# Sequence changes in a minibinder against an Oceanospirillales stress responsive protein

The target was a stress responsive protein from Oceanospirillales.

Target sequence: MIRHVVLFKVRPEVAAADFNILMQEIADLESSVSGFISFEHGPNQTPETRDQGYNYGFVLTLASWVDLDAYQNNSRHQITGAKLIAACNSNYDGLLVFDMEV

Starting binder: RTFAEIVIAEFENPTKESIMDILYILAHIEELRNKKIFDYMKKNKDKLRKVLEDDPDSLEEFDDVIEELSEYFKENPGGGGDAKPAA

The predicted pose of the binder on its target:
């Protein structure tokens, strides 16, 4: 199984409701992406000071590396992915991607 | 499929939502600006604007983004990459 972890530096002018719409768009990919196991997301609620500016994140669990590749290449995901990038400080540099096999 | 191909496919059967999503992306992410997308938008301008016809703010945004892309490609004639927007 693959944990696809993405952390975001969401711009302060992006309303929480608008960002949650983007999270729902990812959740809806379950119907079109095979091996889509679970999706959890939320604001960073750490009391620690070492967040590096990442204020939001998700964990997507996929069955395999092939399923992650299909997710990455999905046409609807590419549109949602572009909107997520645009919602972040410094666009692409406002995202951190961490993938691990479990 | 490239991002440009995905966008052009969306614009063949556009909705107000899909047009406004693409305008937002092109306004904010220079790496996703592509000459094929821009040429398609210019050629199909009347079709795309007709989908937005009941919303003057959306029409204004469409025209603003077209003008911005026009200026961008004057300064960047080989602009447009194959960046893949993934998250």

Structures and outcomes were computed, not measured, with each change judged by how a prediction model scored the interface.

## 1. D21→N and K84→R

Binder D21, in helix 2, formed a salt bridge with target K83, while loop residue K84 hydrogen-bonded to target N73 and lay against Q78. The candidate was inferior to the starting design by the score. R84 kept both contacts and added target Q72, but neutral N21 only grazed K83. The lost charge pair was a plausible cause, though neither change was tested alone.

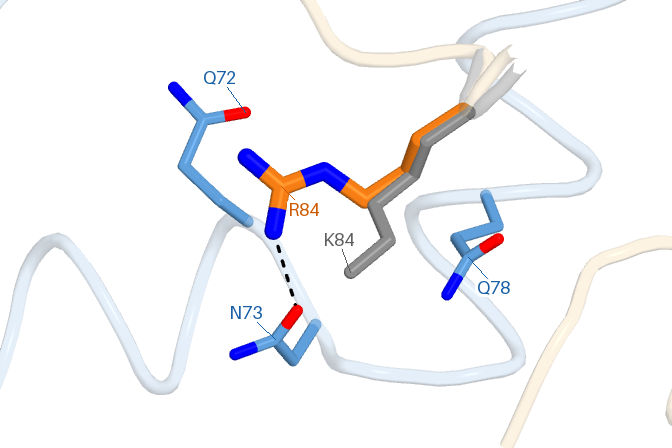
K84→R beside target Q72, N73 and Q78, with the old side chain gray, the new one orange and target residues blue. These views use one predicted model apiece and draw its polar contacts as dashes; the text counts only contacts that most of the models share.

## 2. A86→Y

Binder A86, in the C-terminal loop, only brushed target Q72, H77, I85 and L95. Tyrosine proved far superior, and the candidate became the current lead. Y86 packed against target Q72, N73, H77 and Q78 and hydrogen-bonded to N73, which K84 no longer did. A broad ring with a hydroxyl group probably suited this polar surface.

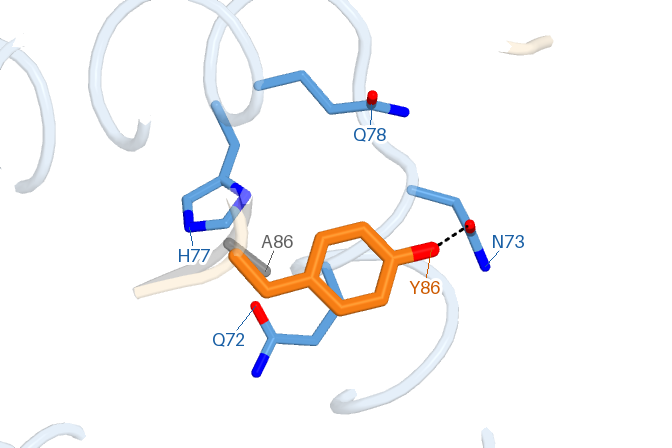
A86→Y with target Q72, N73, H77 and Q78.

## 3. I29→A

Binder I29, just after helix 2, contacted target A82, I85, A86 and Y92. The score rated alanine superior, and the change was kept. A29 touched only target A86, but binder L32 reached target I85, and binder H28 gained A86 and a backbone hydrogen bond to R11. Removing bulk may have let these neighbors settle closer.

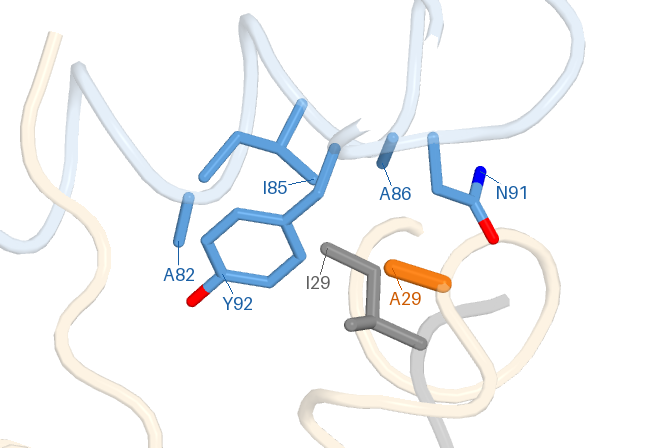
I29→A with target A82, I85, A86, N91 and Y92.

## 4. Y86→A

Binder Y86 lay against target Q72 and Q78 and hydrogen-bonded to N73. Reverting it gave an inferior score, so tyrosine stayed. Alanine made only faint contacts, and although binder K84 recovered its bond to target N73, this apparently could not replace the ring.

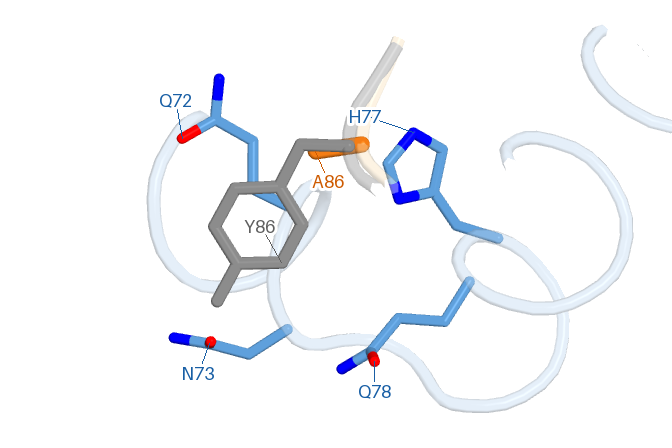
Y86→A with target Q72, N73, H77 and Q78.

## 5. F3→M and L32→M

Binder F3, in helix 1, rested on target A82, and loop residue L32 on target A82, I85 and Y92. This candidate scored as far inferior to the current lead. M3 shifted to target Q78 and I79, while M32 scarcely reached A82. Flexible methionines may have fitted this hydrophobic patch poorly, but their effects could not be separated.

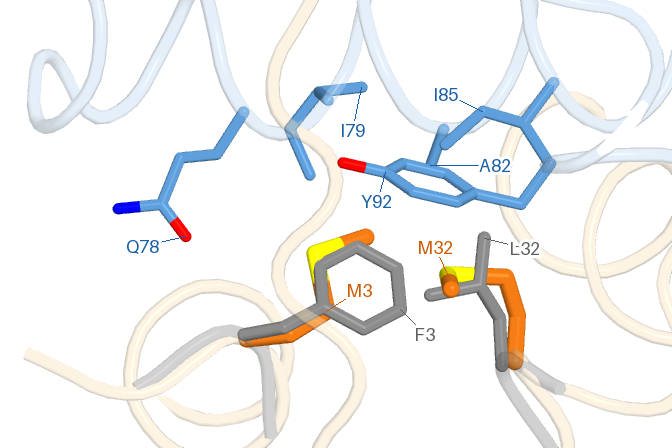
F3→M and L32→M with target Q78, I79, A82, I85 and Y92.

## 6. I22→L and A87→I

Binder I22, in helix 2, grazed target I79. The terminal A87 made backbone hydrogen bonds to target H4, Y71, Q72 and H77. By the score, the pair was inferior. L22 had no stable contact, whereas I87 kept all four bonds and entered a pocket lined by target V6, F8, F58, G81, L84, I85 and L95. The contacts did not explain the decline.

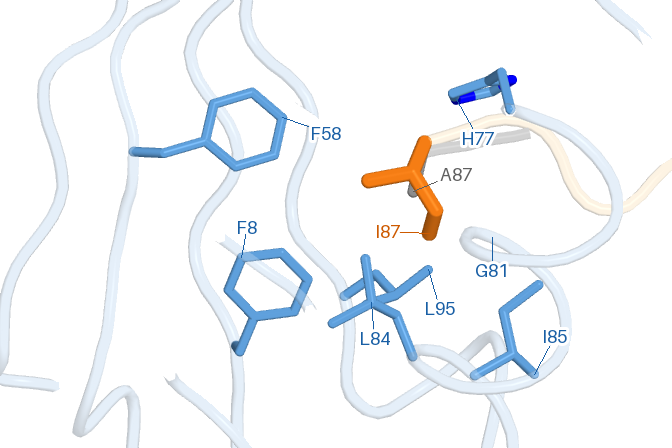
A87→I with target F8, F58, H77, G81, L84, I85 and L95.

## 7. R1→F and Y86→Q

Binder R1 made a backbone hydrogen bond to target Q78, and Y86 engaged target Q72, N73 and Q78. The result was inferior to the current lead. F1 barely met Q78, and Q86 retained only Q72. This fitted a preference for tyrosine at 86, although F1 may have contributed.

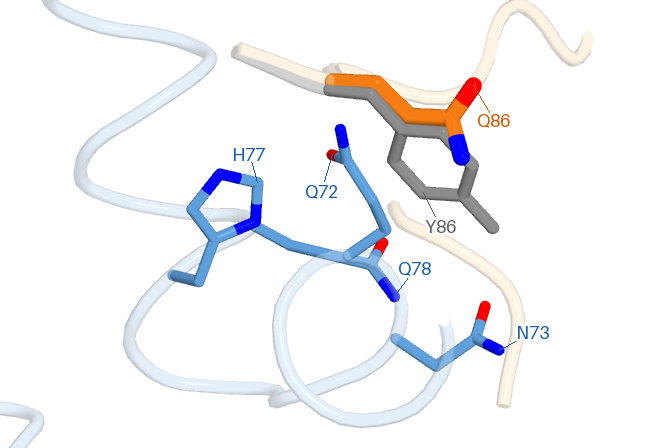
Y86→Q with target Q72, N73, H77 and Q78.

## 8. H28→N and E31→P

Binder H28, at the end of helix 2, touched target A86 and made backbone hydrogen bonds to R11 and N91. Loop residue E31 lay against target N91 and Y92. The score found this candidate superior, and it became the current lead. Both new residues kept the same partners, leaving the gain unexplained by contacts. Proline may have stiffened the loop, but neither change could be credited alone.

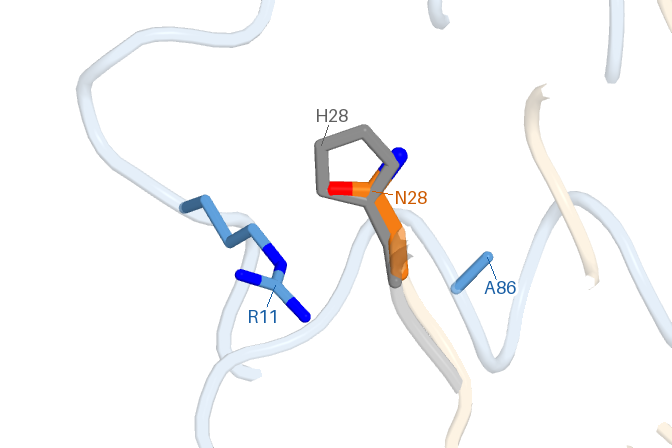
H28→N with target R11 and A86.

## 9. F3→A

The ring of binder F3 packed against target A82. Cutting it back to alanine was far inferior by the score. A3 had no lasting contact, binder I6 lost target S75, and binder L32 lost target I85. The ring probably supported the surrounding interface as well as making its own contact.

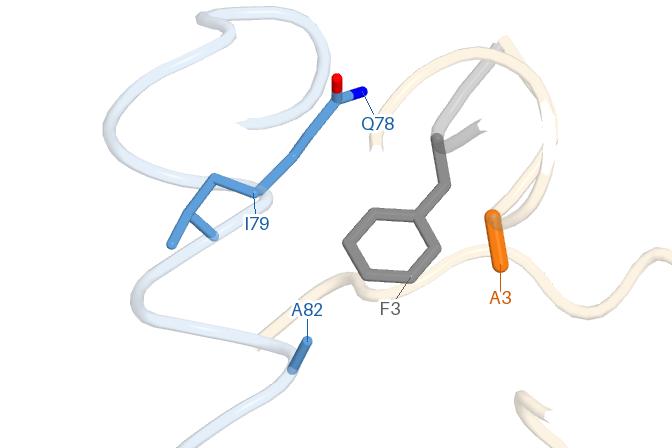
F3→A with target Q78, I79 and A82.

## 10. A29→R and A87→V

Binder A29 touched target A86, while A87 touched target L84 and made its four backbone bonds. The combination received a far inferior score. R29 brought a positive charge near target R11, and binder N28 lost both backbone bonds. V87 reached into the hydrophobic pocket but lost the bond to target Q72. Repulsion and crowding were both possible causes.

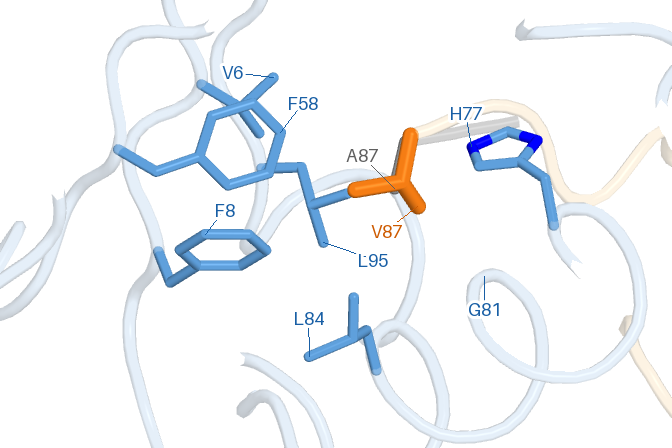
A87→V with target V6, F8, F58, H77, G81, L84 and L95.

## 11. A29→V and P85→A

Binder A29 sat against target A86, and binder P85, in the C-terminal loop, against target Q78 and A82. The score placed this candidate far below the current lead. V29 added target I85 and Y92, and binder A85 added a backbone bond to Q78, yet binder N28 lost its bond to target R11. Added bulk at 29 or a looser tail without proline could have been responsible.

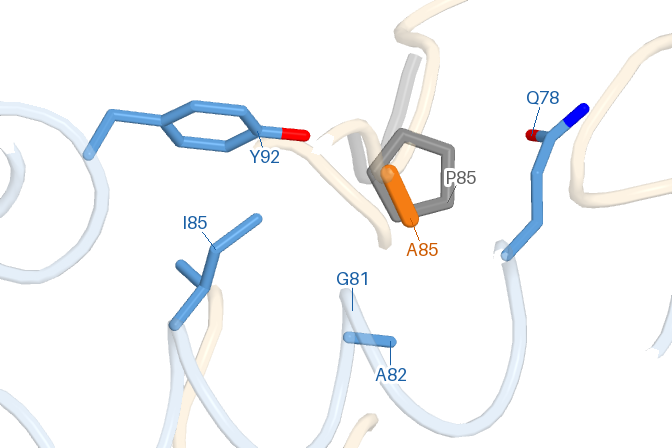
P85→A with target Q78, G81, A82, I85 and Y92.

## 12. Y24→L and A29→L

Binder Y24, in helix 2, covered target K83 and A86, the latter shared with binder A29. These two leucines were inferior by the score. L24 lost steady contact. L29 spread over target A82, I85, A86 and N91, while binder N28 lost R11 and A86. A larger residue at 29 again seemed to displace its neighbor, though losing the Y24 ring may also have mattered.

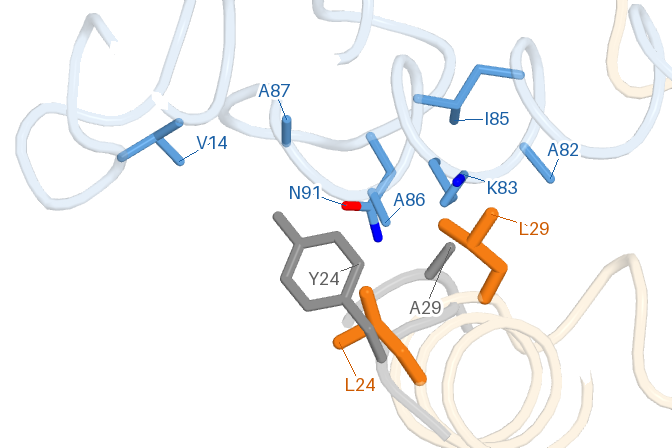
Y24→L and A29→L with target V14, A82, K83, I85, A86, A87 and N91.

## 13. A87→R

Binder A87 contacted target L84 and bonded through its backbone to H4, Y71, Q72 and H77. Arginine scored as inferior. R87 touched target L95 but gave up L84 and Q72, and binder Y86 lost target N73 and Q78. As with isoleucine and valine, extra size may have been hard to accommodate, here compounded by a charge near hydrophobic residues.

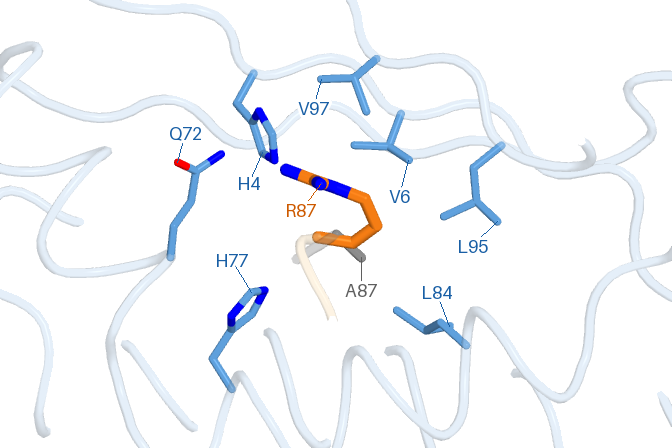
A87→R with target H4, V6, Q72, H77, L84, L95 and V97.

## 14. F3→Q and A87→V

Binder F3 rested on target A82, and binder A87 on target L84 alongside its four backbone bonds. The score marked the candidate as far inferior. Q3 only skimmed target Q78, I79 and A82. V87 kept the bonds and added pocket contacts, but binder Y86 again lost N73 and Q78. Judging from F3→A, removing the ring could account for much of the drop.

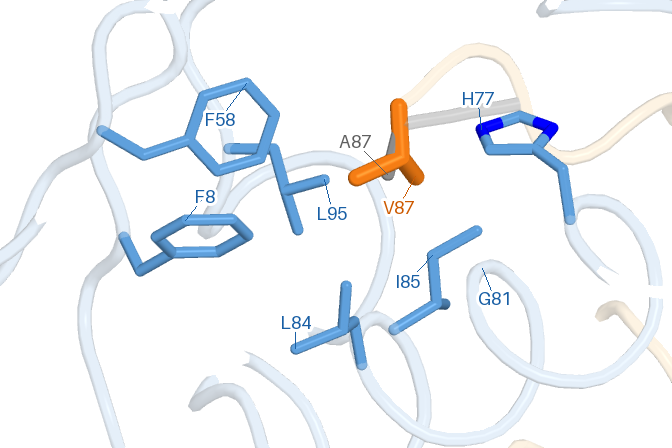
A87→V with target F8, F58, H77, G81, L84, I85 and L95.

## 15. I6→V

Binder I6, in helix 1, packed against target S75, Q78 and I79. Valine was roughly equivalent by the score and was not adopted. V6 retained S75 and I79, suggesting that a slightly smaller branched side chain sufficed.

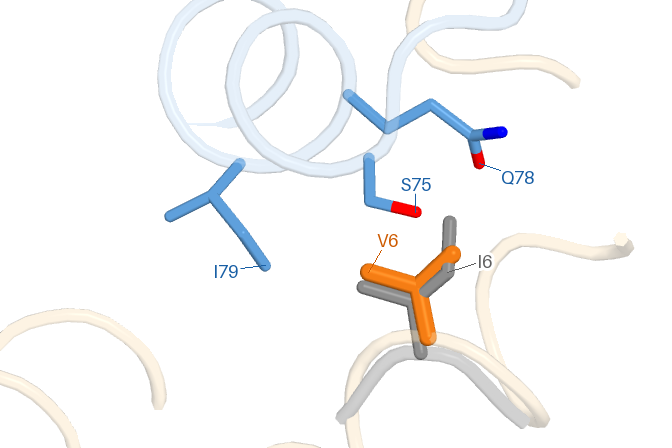
I6→V with target S75, Q78 and I79.

## 16. E30→R

Binder loop residue E30 made a backbone hydrogen bond to target N91. Reversing its charge left the score essentially unchanged, and the current lead stood. R30 only grazed N91, so neither the bond nor the charge appeared important.

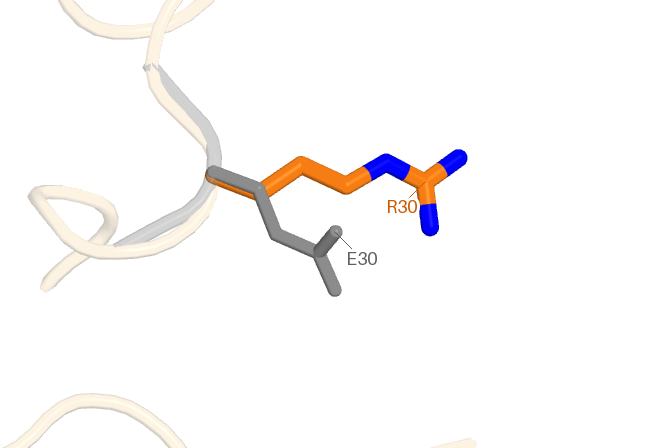
Close-up of E30→R, with no target residue near enough to be drawn.

## 17. R33→Y

Binder loop residue R33 had no consistent target contact. Tyrosine scored on a par with it and was not carried forward. Y33 also stayed clear of the target, which probably explained the indifference.

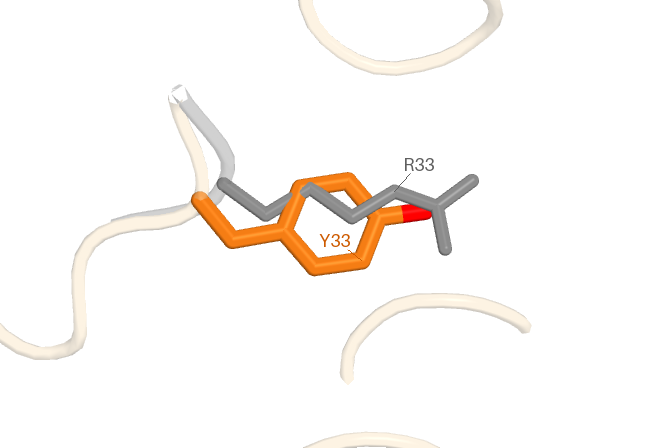
Close-up of R33→Y, with no target residue near enough to be drawn.

## Final design and target preferences

The best design was candidate 8, carrying H28→N, I29→A, E31→P and A86→Y. It was far superior to the start by the score, and its interface was predicted with confidence.

Final binder: RTFAEIVIAEFENPTKESIMDILYILANAEPLRNKKIFDYMKKNKDKLRKVLEDDPDSLEEFDDVIEELSEYFKENPGGGGDAKPYA

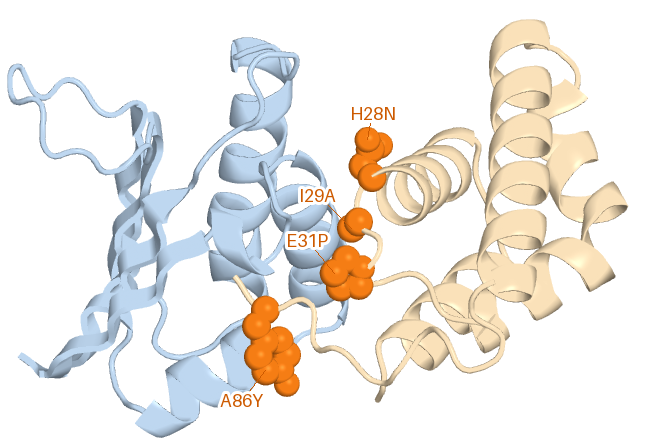
The final complex, with the target pale blue, the binder pale orange and side chains that differ from the start as orange spheres.

The predictions favored a binder that covered the target helix around Q78–A86 and anchored its C-terminus near H4, Y71 and H77. The clearest preferences, each supported by a single change, were phenylalanine at binder position 3 against target A82, alanine at 29 beside target A86, and tyrosine at 86 along target Q72, N73 and Q78. Alanine also suited 87, where the backbone supplied the hydrogen bonds.

Paired changes gave weaker support for keeping the binder's D21 salt bridge to target K83, the Y24 ring, hydrophobic L32, rigid P85, and N28 together with P31. Binder position 6 accepted isoleucine or valine, and 30 and 33 tolerated the changes tried.

The predictions disfavored removing the rings at 3 or 86, enlarging 29 or 87, and possibly placing positive charge near target R11. Additional contacts alone did not reliably improve the predicted interface.